# Side-chain recognition between a nanobody and a BPSL0067 family protein

Target, a BPSL0067 family protein from Oxalobacteraceae (possibly a single domain of it): MPHVYKEARQLAGHELVGSGDCVELIKAFAPGLKGVTTLAWRPGEHVVDVAHSLPVGTAIATFEDGQYPQHRTGQHAALFISSAGSGIWVMDQWKNDPKKPVVSLRHIRRQGKHLDGKWRDPSNNAEAFSVIE

Starting nanobody, numbered sequentially along the chain: QVQLVESGGGLVQPGGSLRLSCAASGFTLSDYVVSWVRQAPGEGFEWVSSILPDGYVLDGDSAKGRFTTSRDDAKNTLYLQMSNLQPEDTGVYYCATSTEWTGIGGMDSWGQGTQVTVSS

Predicted starting complex, target first:
Amino acid sequence: MPHVYKEARQLAGHELVGSGDCVELIKAFAPGLKGVTTLAWRPGEHVVDVAHSLPVGTAIATFEDGQYPQHRTGQHAALFISSAGSGIWVMDQWKNDPKKPVVSLRHIRRQGKHLDGKWRDPSNNAEAFSVIE
Amino acid sequence: QVQLVESGGGLVQPGGSLRLSCAASGFTLSDYVVSWVRQAPGEGFEWVSSILPDGYVLDGDSAKGRFTTSRDDAKNTLYLQMSNLQPEDTGVYYCATSTEWTGIGGMDSWGQGTQVTVSS
Repeated sequence: MPHVYKEARQLAGHELVGSGDCVELIKAFAPGLKGVTTLAWRPGEHVVDVAHSLPVGTAIATFEDGQYPQHRTGQHAALFISSAGSGIWVMDQWKNDPKKPVVSLRHIRRQGKHLDGKWRDPSNNAEAFSVIE
Repeated sequence: QVQLVESGGGLVQPGGSLRLSCAASGFTLSDYVVSWVRQAPGEGFEWVSSILPDGYVLDGDSAKGRFTTSRDDAKNTLYLQMSNLQPEDTGVYYCATSTEWTGIGGMDSWGQGTQVTVSS
């Protein structure tokens, strides 16, 4: 079941939630994900395939092998806003980024895959995102 | 070549109206967050409003109730309809685009600006 925060556009400029980690924004605002460990997140539809019909505020994340990764870097979660250009616009936050001191909109372009079939730079690659279910 | 060109500024009496335009060339405005920002003489920049790629408009305090922001995708042009102008609205008005928008900051490309002067 997708999780949609209908007021996602209004979050631009909001103070960082919790420690500023990307998942804390999702857990604070996406209905049904509050108090849910990221280990319980499951990938739904691939965002770029359904972006034209995806509701504003749908919680999305990068998944590897059906799970939200627990790497040092390279995973991300956000609220979907729109598709435009060669990518998607999201509302997200990012801990320890001086260019992103608040919750803010950003454009994430498509970057494709490496030769081994893994997504290039998943946190900054529109093609790496799936709906959180 | 990427370009933003503002126009429509001028001298107006208090209570008057102006419509500013920002014509974009070399790129598609609806791919970006596009903003109106103004600067009064001797002051810093003040965010006026923004339009998101999907057409949703966010207004700053100075715009609420008096200014309307819109985008004509066919003409690739952003508009600011200003009404009930007061002397404190005097300044240079810029349009700017962002790929990372934080509210008041994060503008990547700017036009040259158009002067609005409100005086009796």

All structures and changes in binding described here were computed by a predictive model, and none was measured experimentally.

1. The mutation T102P, in the nanobody's CDR3, was predicted to be beneficial. Threonine had rested against target V102 and S104, whereas proline kept S104 and reached the target loop residues A12 and G13. Nearby, binder I104 gained contact with target P101, and binder W101 lost its packing against target L105. The ring may have stiffened CDR3 in a shape suited to this surface. The variant became the parent sequence.

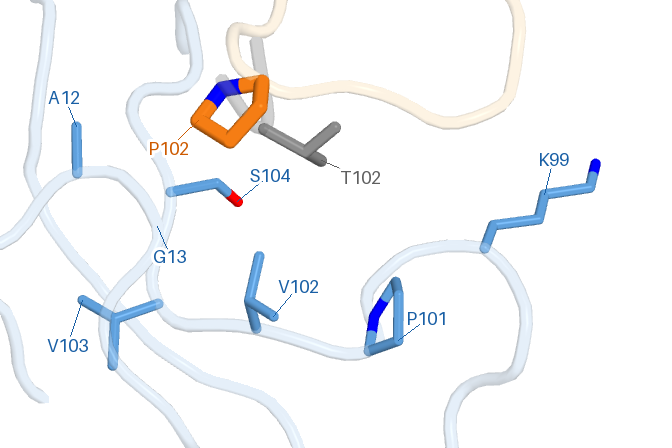
T102P near target A12, G13, V102 and S104, with the old side chain in gray, the new one in orange and target residues in blue. The close-ups each come from a single predicted structure, whose polar contacts are dashed; some don't hold up in repeat predictions, and the text doesn't count them.

2. With L58I in CDR2, predicted affinity decreased, and the parent sequence was retained. Leucine had only grazed target A12, and isoleucine made no lasting contact. Binder I104 also slipped away from target P101. Branching closer to the backbone may have disturbed the local conformation, although so marginal a contact explains little.

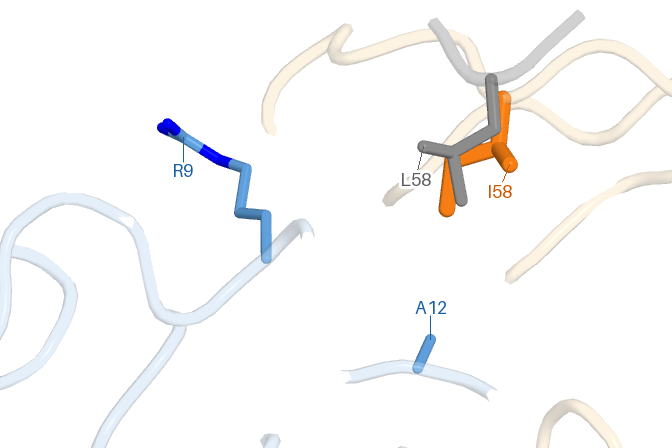
L58I beside target R9 and A12.

3. D54T, also in CDR2, was predicted to be strongly deleterious and was discarded. The aspartate had formed a salt bridge with R9, in a target helix, and without it the model could not place the nanobody reliably. Threonine can form hydrogen bonds but carries no charge, which suggests that pairing with the positive arginine helped to anchor the complex.

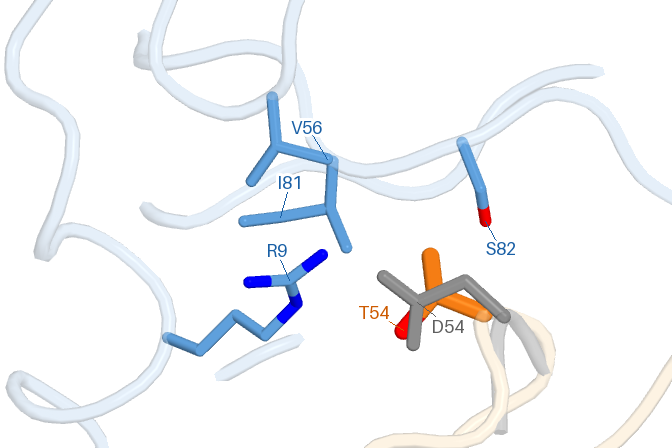
D54T superimposed on the parent's pose, with target R9, V56, I81 and S82.

4. The CDR3 mutation W101T left the nanobody much less likely to bind, by the model, and was not kept. Tryptophan had lain against target A12 while its backbone formed a hydrogen bond with that of target L105. The variant had no dependable binding geometry. Since threonine could in principle make the same backbone bond, the large indole ring was probably what held this segment in place.

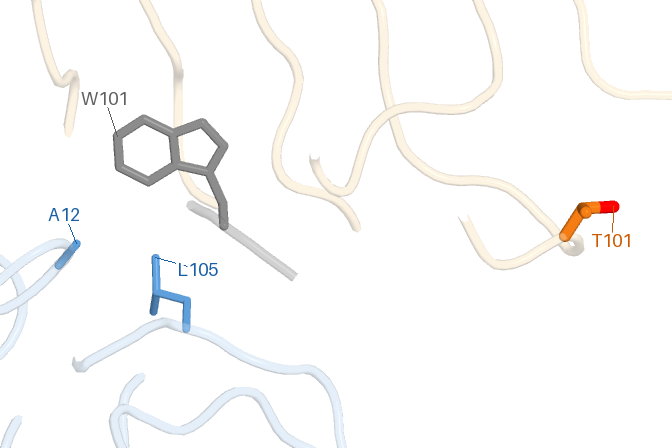
W101T overlaid on the parent's pose, with target A12 and L105.

5. Predicted affinity decreased sharply with Y56H in CDR2, so tyrosine stayed. It had both packed against target R9 and formed a hydrogen bond with target Q10. Histidine preserved the packing alone, presumably because its shorter side chain could not put a polar group where the tyrosine hydroxyl had been.

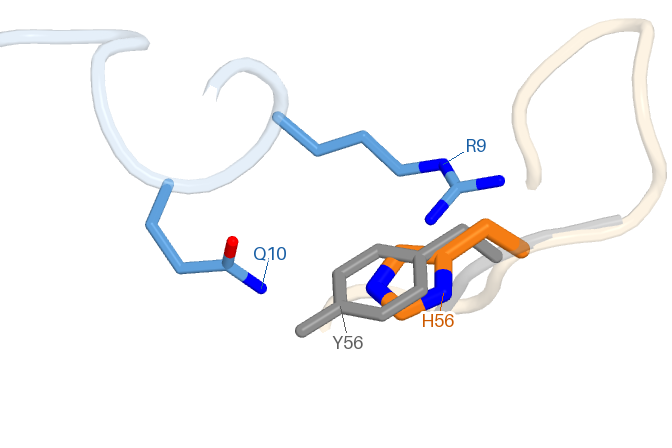
Y56H next to target R9 and Q10.

6. P53M, in CDR2, was predicted to be harmful and was set aside. Proline had packed against target W89, and methionine kept that contact while adding target S82. The extra contact brought no advantage, perhaps because a flexible residue gave up the backbone restraint that proline supplied beside binder D54.

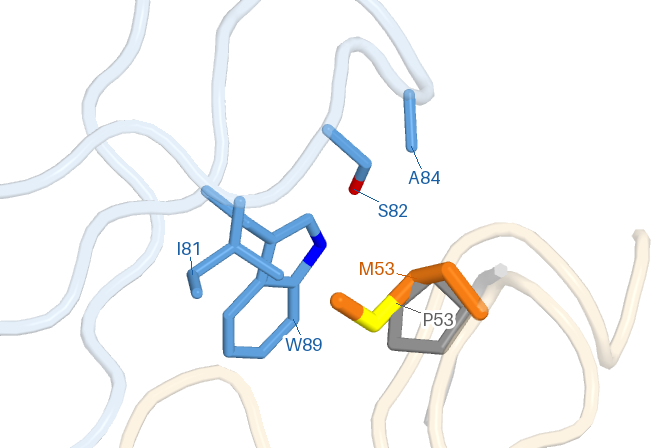
P53M among target I81, S82, A84 and W89.

7. With E100L in CDR3, predicted affinity increased greatly. In the parent, glutamate had leaned on target R106. Leucine instead lay against target K99 and K100, and binder I104 gained a backbone-to-backbone hydrogen bond with target K99. Although these lysines are positively charged, their long hydrocarbon stems offer nonpolar surface, which leucine apparently exploited. The mutation joined T102P in the parent sequence.

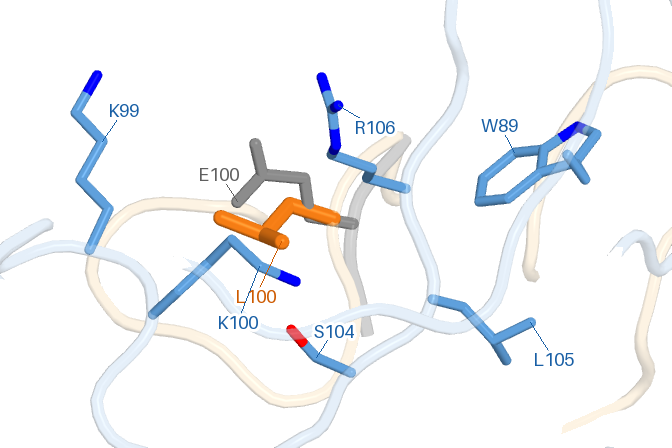
E100L with target K99, K100, R106 and neighboring residues.

8. The CDR1 mutation S30L made binding less likely, by the model, and was dropped. Serine and leucine each only brushed target A84, but the variant lost the backbone hydrogen bond between binder D31 and target W89. The larger residue may have shifted its neighbor while adding no useful contact of its own.

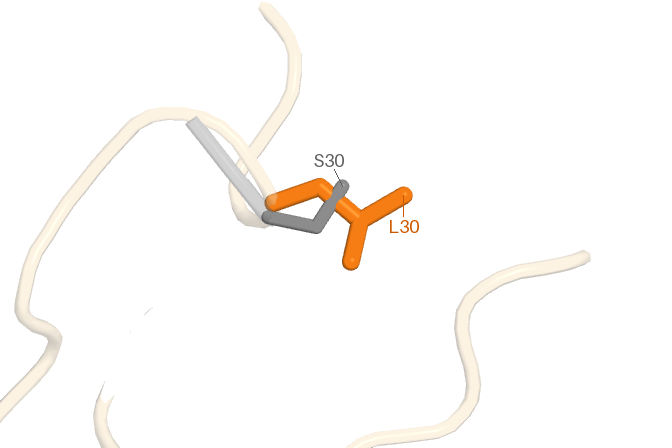
S30L, with no target residue near enough to be drawn.

9. L100A, in CDR3, was predicted to be deleterious, and leucine remained. Alanine gave up the packing against target K99 and K100 and touched target R106, as glutamate had. This step suggested that the benefit of leucine went beyond removing a charge and depended partly on its greater nonpolar reach.

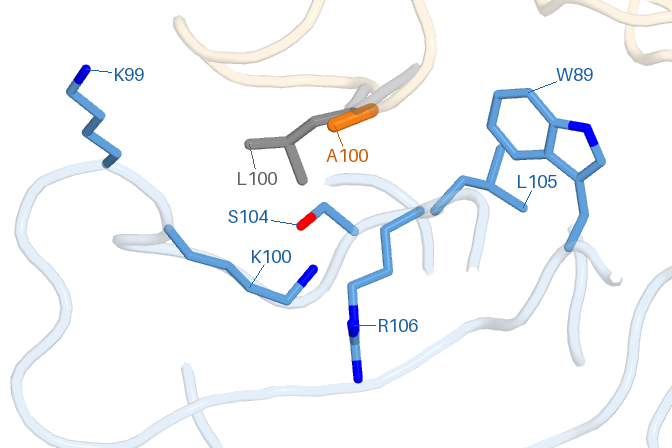
L100A with target K99, K100, R106 and surrounding residues.

10. I104L, further along CDR3, was predicted to be neutral, and the parent sequence stood. Leucine retained the backbone hydrogen bond with target K99 and the contact with target P101, but lacked isoleucine's packing against K99. That packing therefore appeared to contribute little.

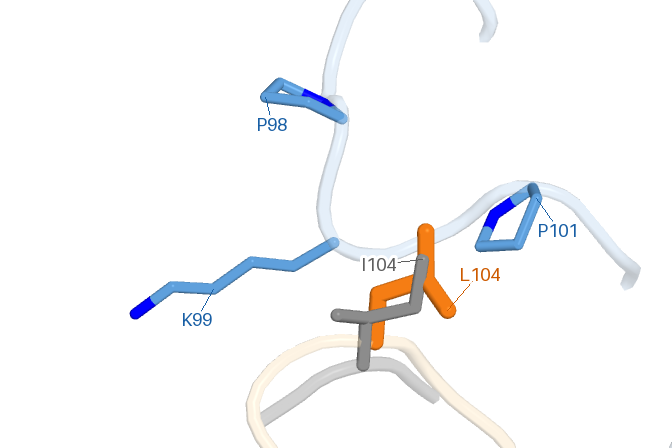
I104L beside target P98, K99 and P101.

11. The CDR2 mutation Y56A was predicted to be very harmful and was not adopted. Even alanine still touched target R9, but it could form no side-chain hydrogen bond with target Q10. As with histidine, merely contacting the arginine seemed an inadequate substitute for the full ring and hydroxyl of tyrosine.

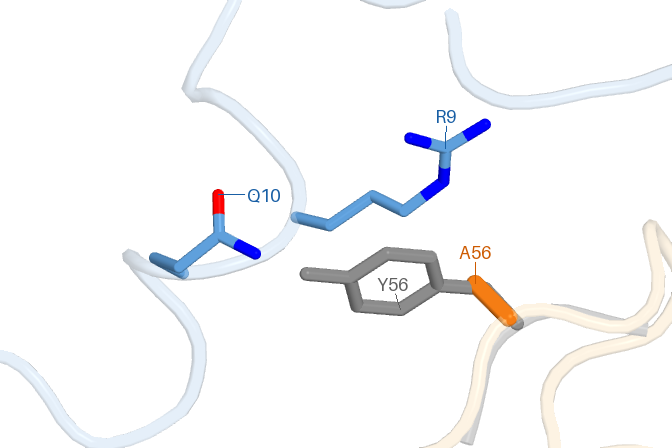
Y56A next to target R9 and Q10.

12. Predicted affinity was essentially unchanged by I104Y in CDR3, and isoleucine was kept. Like leucine, tyrosine held the backbone bond with target K99 and the packing against target P101, without packing on K99. Meanwhile, binder L100 exchanged its contact with target K99 for one with R106. The similar results for three residues at binder position 104 suggested a role resting on the backbone and on loosely specified bulk.

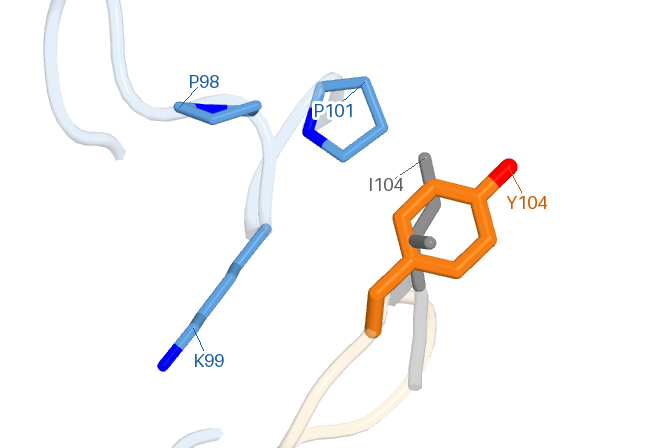
I104Y beside target P98, K99 and P101.

13. With Y56R in CDR2, the nanobody was far less likely to bind, by the model, and the mutation was rejected. Tyrosine's contacts with target R9 and Q10 gave way to a complex too uncertain to interpret. Repulsion between the new arginine and target R9 is plausible, but the histidine and alanine results implied that losing tyrosine was costly in itself.

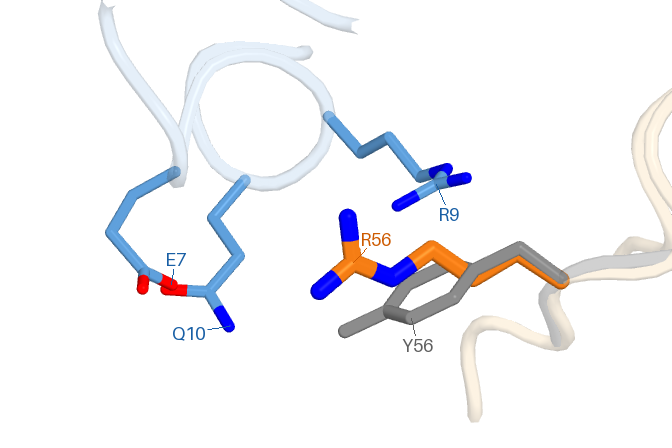
Y56R superimposed on the parent's pose, with target E7, R9 and Q10.

14. S98W, near the start of CDR3, was predicted to be helpful and entered the parent sequence. Despite its size, tryptophan only skimmed target W89, as serine had. The changes lay elsewhere: binder W101 regained its packing against target L105, and binder L100 traded target K99 for R106. Direct contact did not explain the gain, which may have come from a change in how the loop was supported.

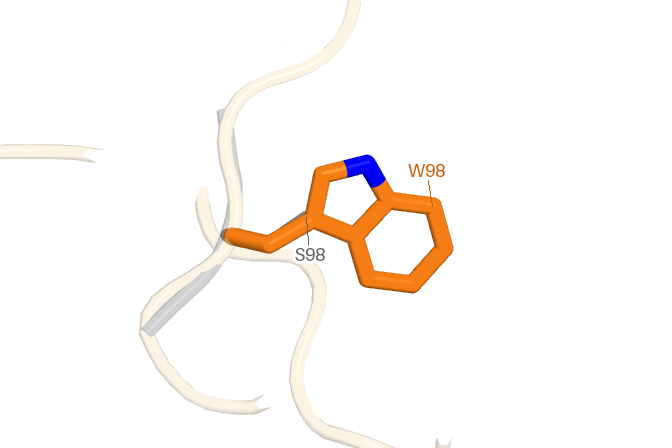
S98W, with no target residue close enough to appear.

15. Y56H, repeated in the new parent sequence, was predicted to be strongly deleterious and was discarded. Tyrosine had still engaged target R9 and Q10, and this time the histidine variant could not be positioned with confidence. The altered CDR3 evidently did not compensate for the loss in CDR2.

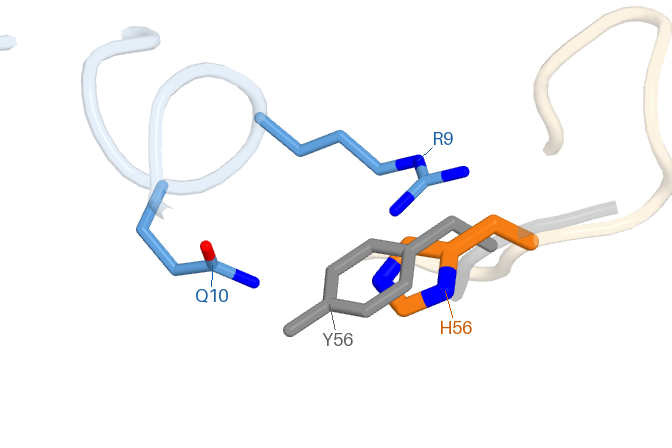
Y56H with target R9 and Q10.

16. The CDR3 reversion P102T caused a large decrease in predicted affinity, so proline was retained. It had packed against target A12, G13 and S104, with a backbone hydrogen bond to S104. Threonine returned to target V102 and S104 without that bond. Binder I104 also lost its backbone bond with target K99, although binder L100 recovered contact with that lysine. These effects supported the inference that proline organized the surrounding loop.

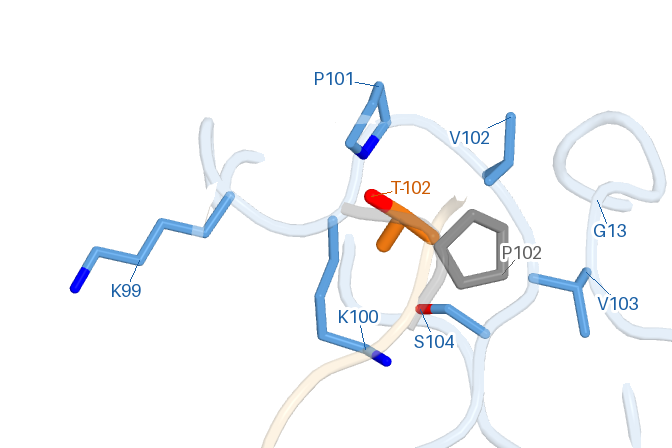
P102T with target G13, K99, V102, S104 and adjacent residues.

The best design carried S98W, E100L and T102P. Its interface was modelled with confidence, and it was predicted to be far more likely to bind than the starting nanobody.

Final sequence: QVQLVESGGGLVQPGGSLRLSCAASGFTLSDYVVSWVRQAPGEGFEWVSSILPDGYVLDGDSAKGRFTTSRDDAKNTLYLQMSNLQPEDTGVYYCATWTLWPGIGGMDSWGQGTQVTVSS

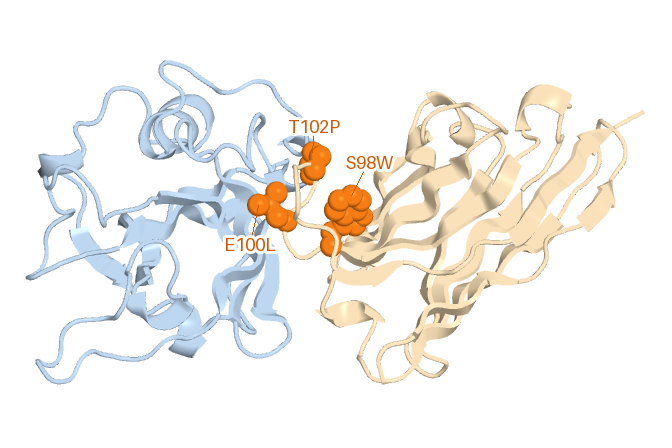
The whole final complex, with the target in pale blue, the binder in pale orange and side chains that differ from the start as orange spheres.

Against this target, the predictions favored a CDR2 closely matched to the helix bearing R9 and Q10. Binder position 54 called for a negative charge opposite target R9, and position 56 for a tyrosine that could lie against R9 while bonding to Q10. Binder P53 was preferred to methionine beside target W89. Binder D31, V33 and L52 also contacted the target in the final model, but their preferences were not tested.

In CDR3, the predictions favored nonpolar side chains alongside backbone hydrogen bonds, which ran from binder T99, W101 and I104 to target H107, L105 and K99, respectively. The preferred binder residues were leucine at 100 against the target's basic side chains, tryptophan at 101 against target A12 and L105, and proline at 102 between target A12, G13 and S104. Tryptophan at binder position 98 seemed to help indirectly, while position 104 accepted isoleucine, leucine or tyrosine.

The predictions argued most strongly against removing the charge of binder D54, replacing Y56, shrinking W101, or having glutamate at 100 or threonine at 102. They also disfavored S30L and L58I at the edge of the interface, where even residues with little target contact could not be changed freely.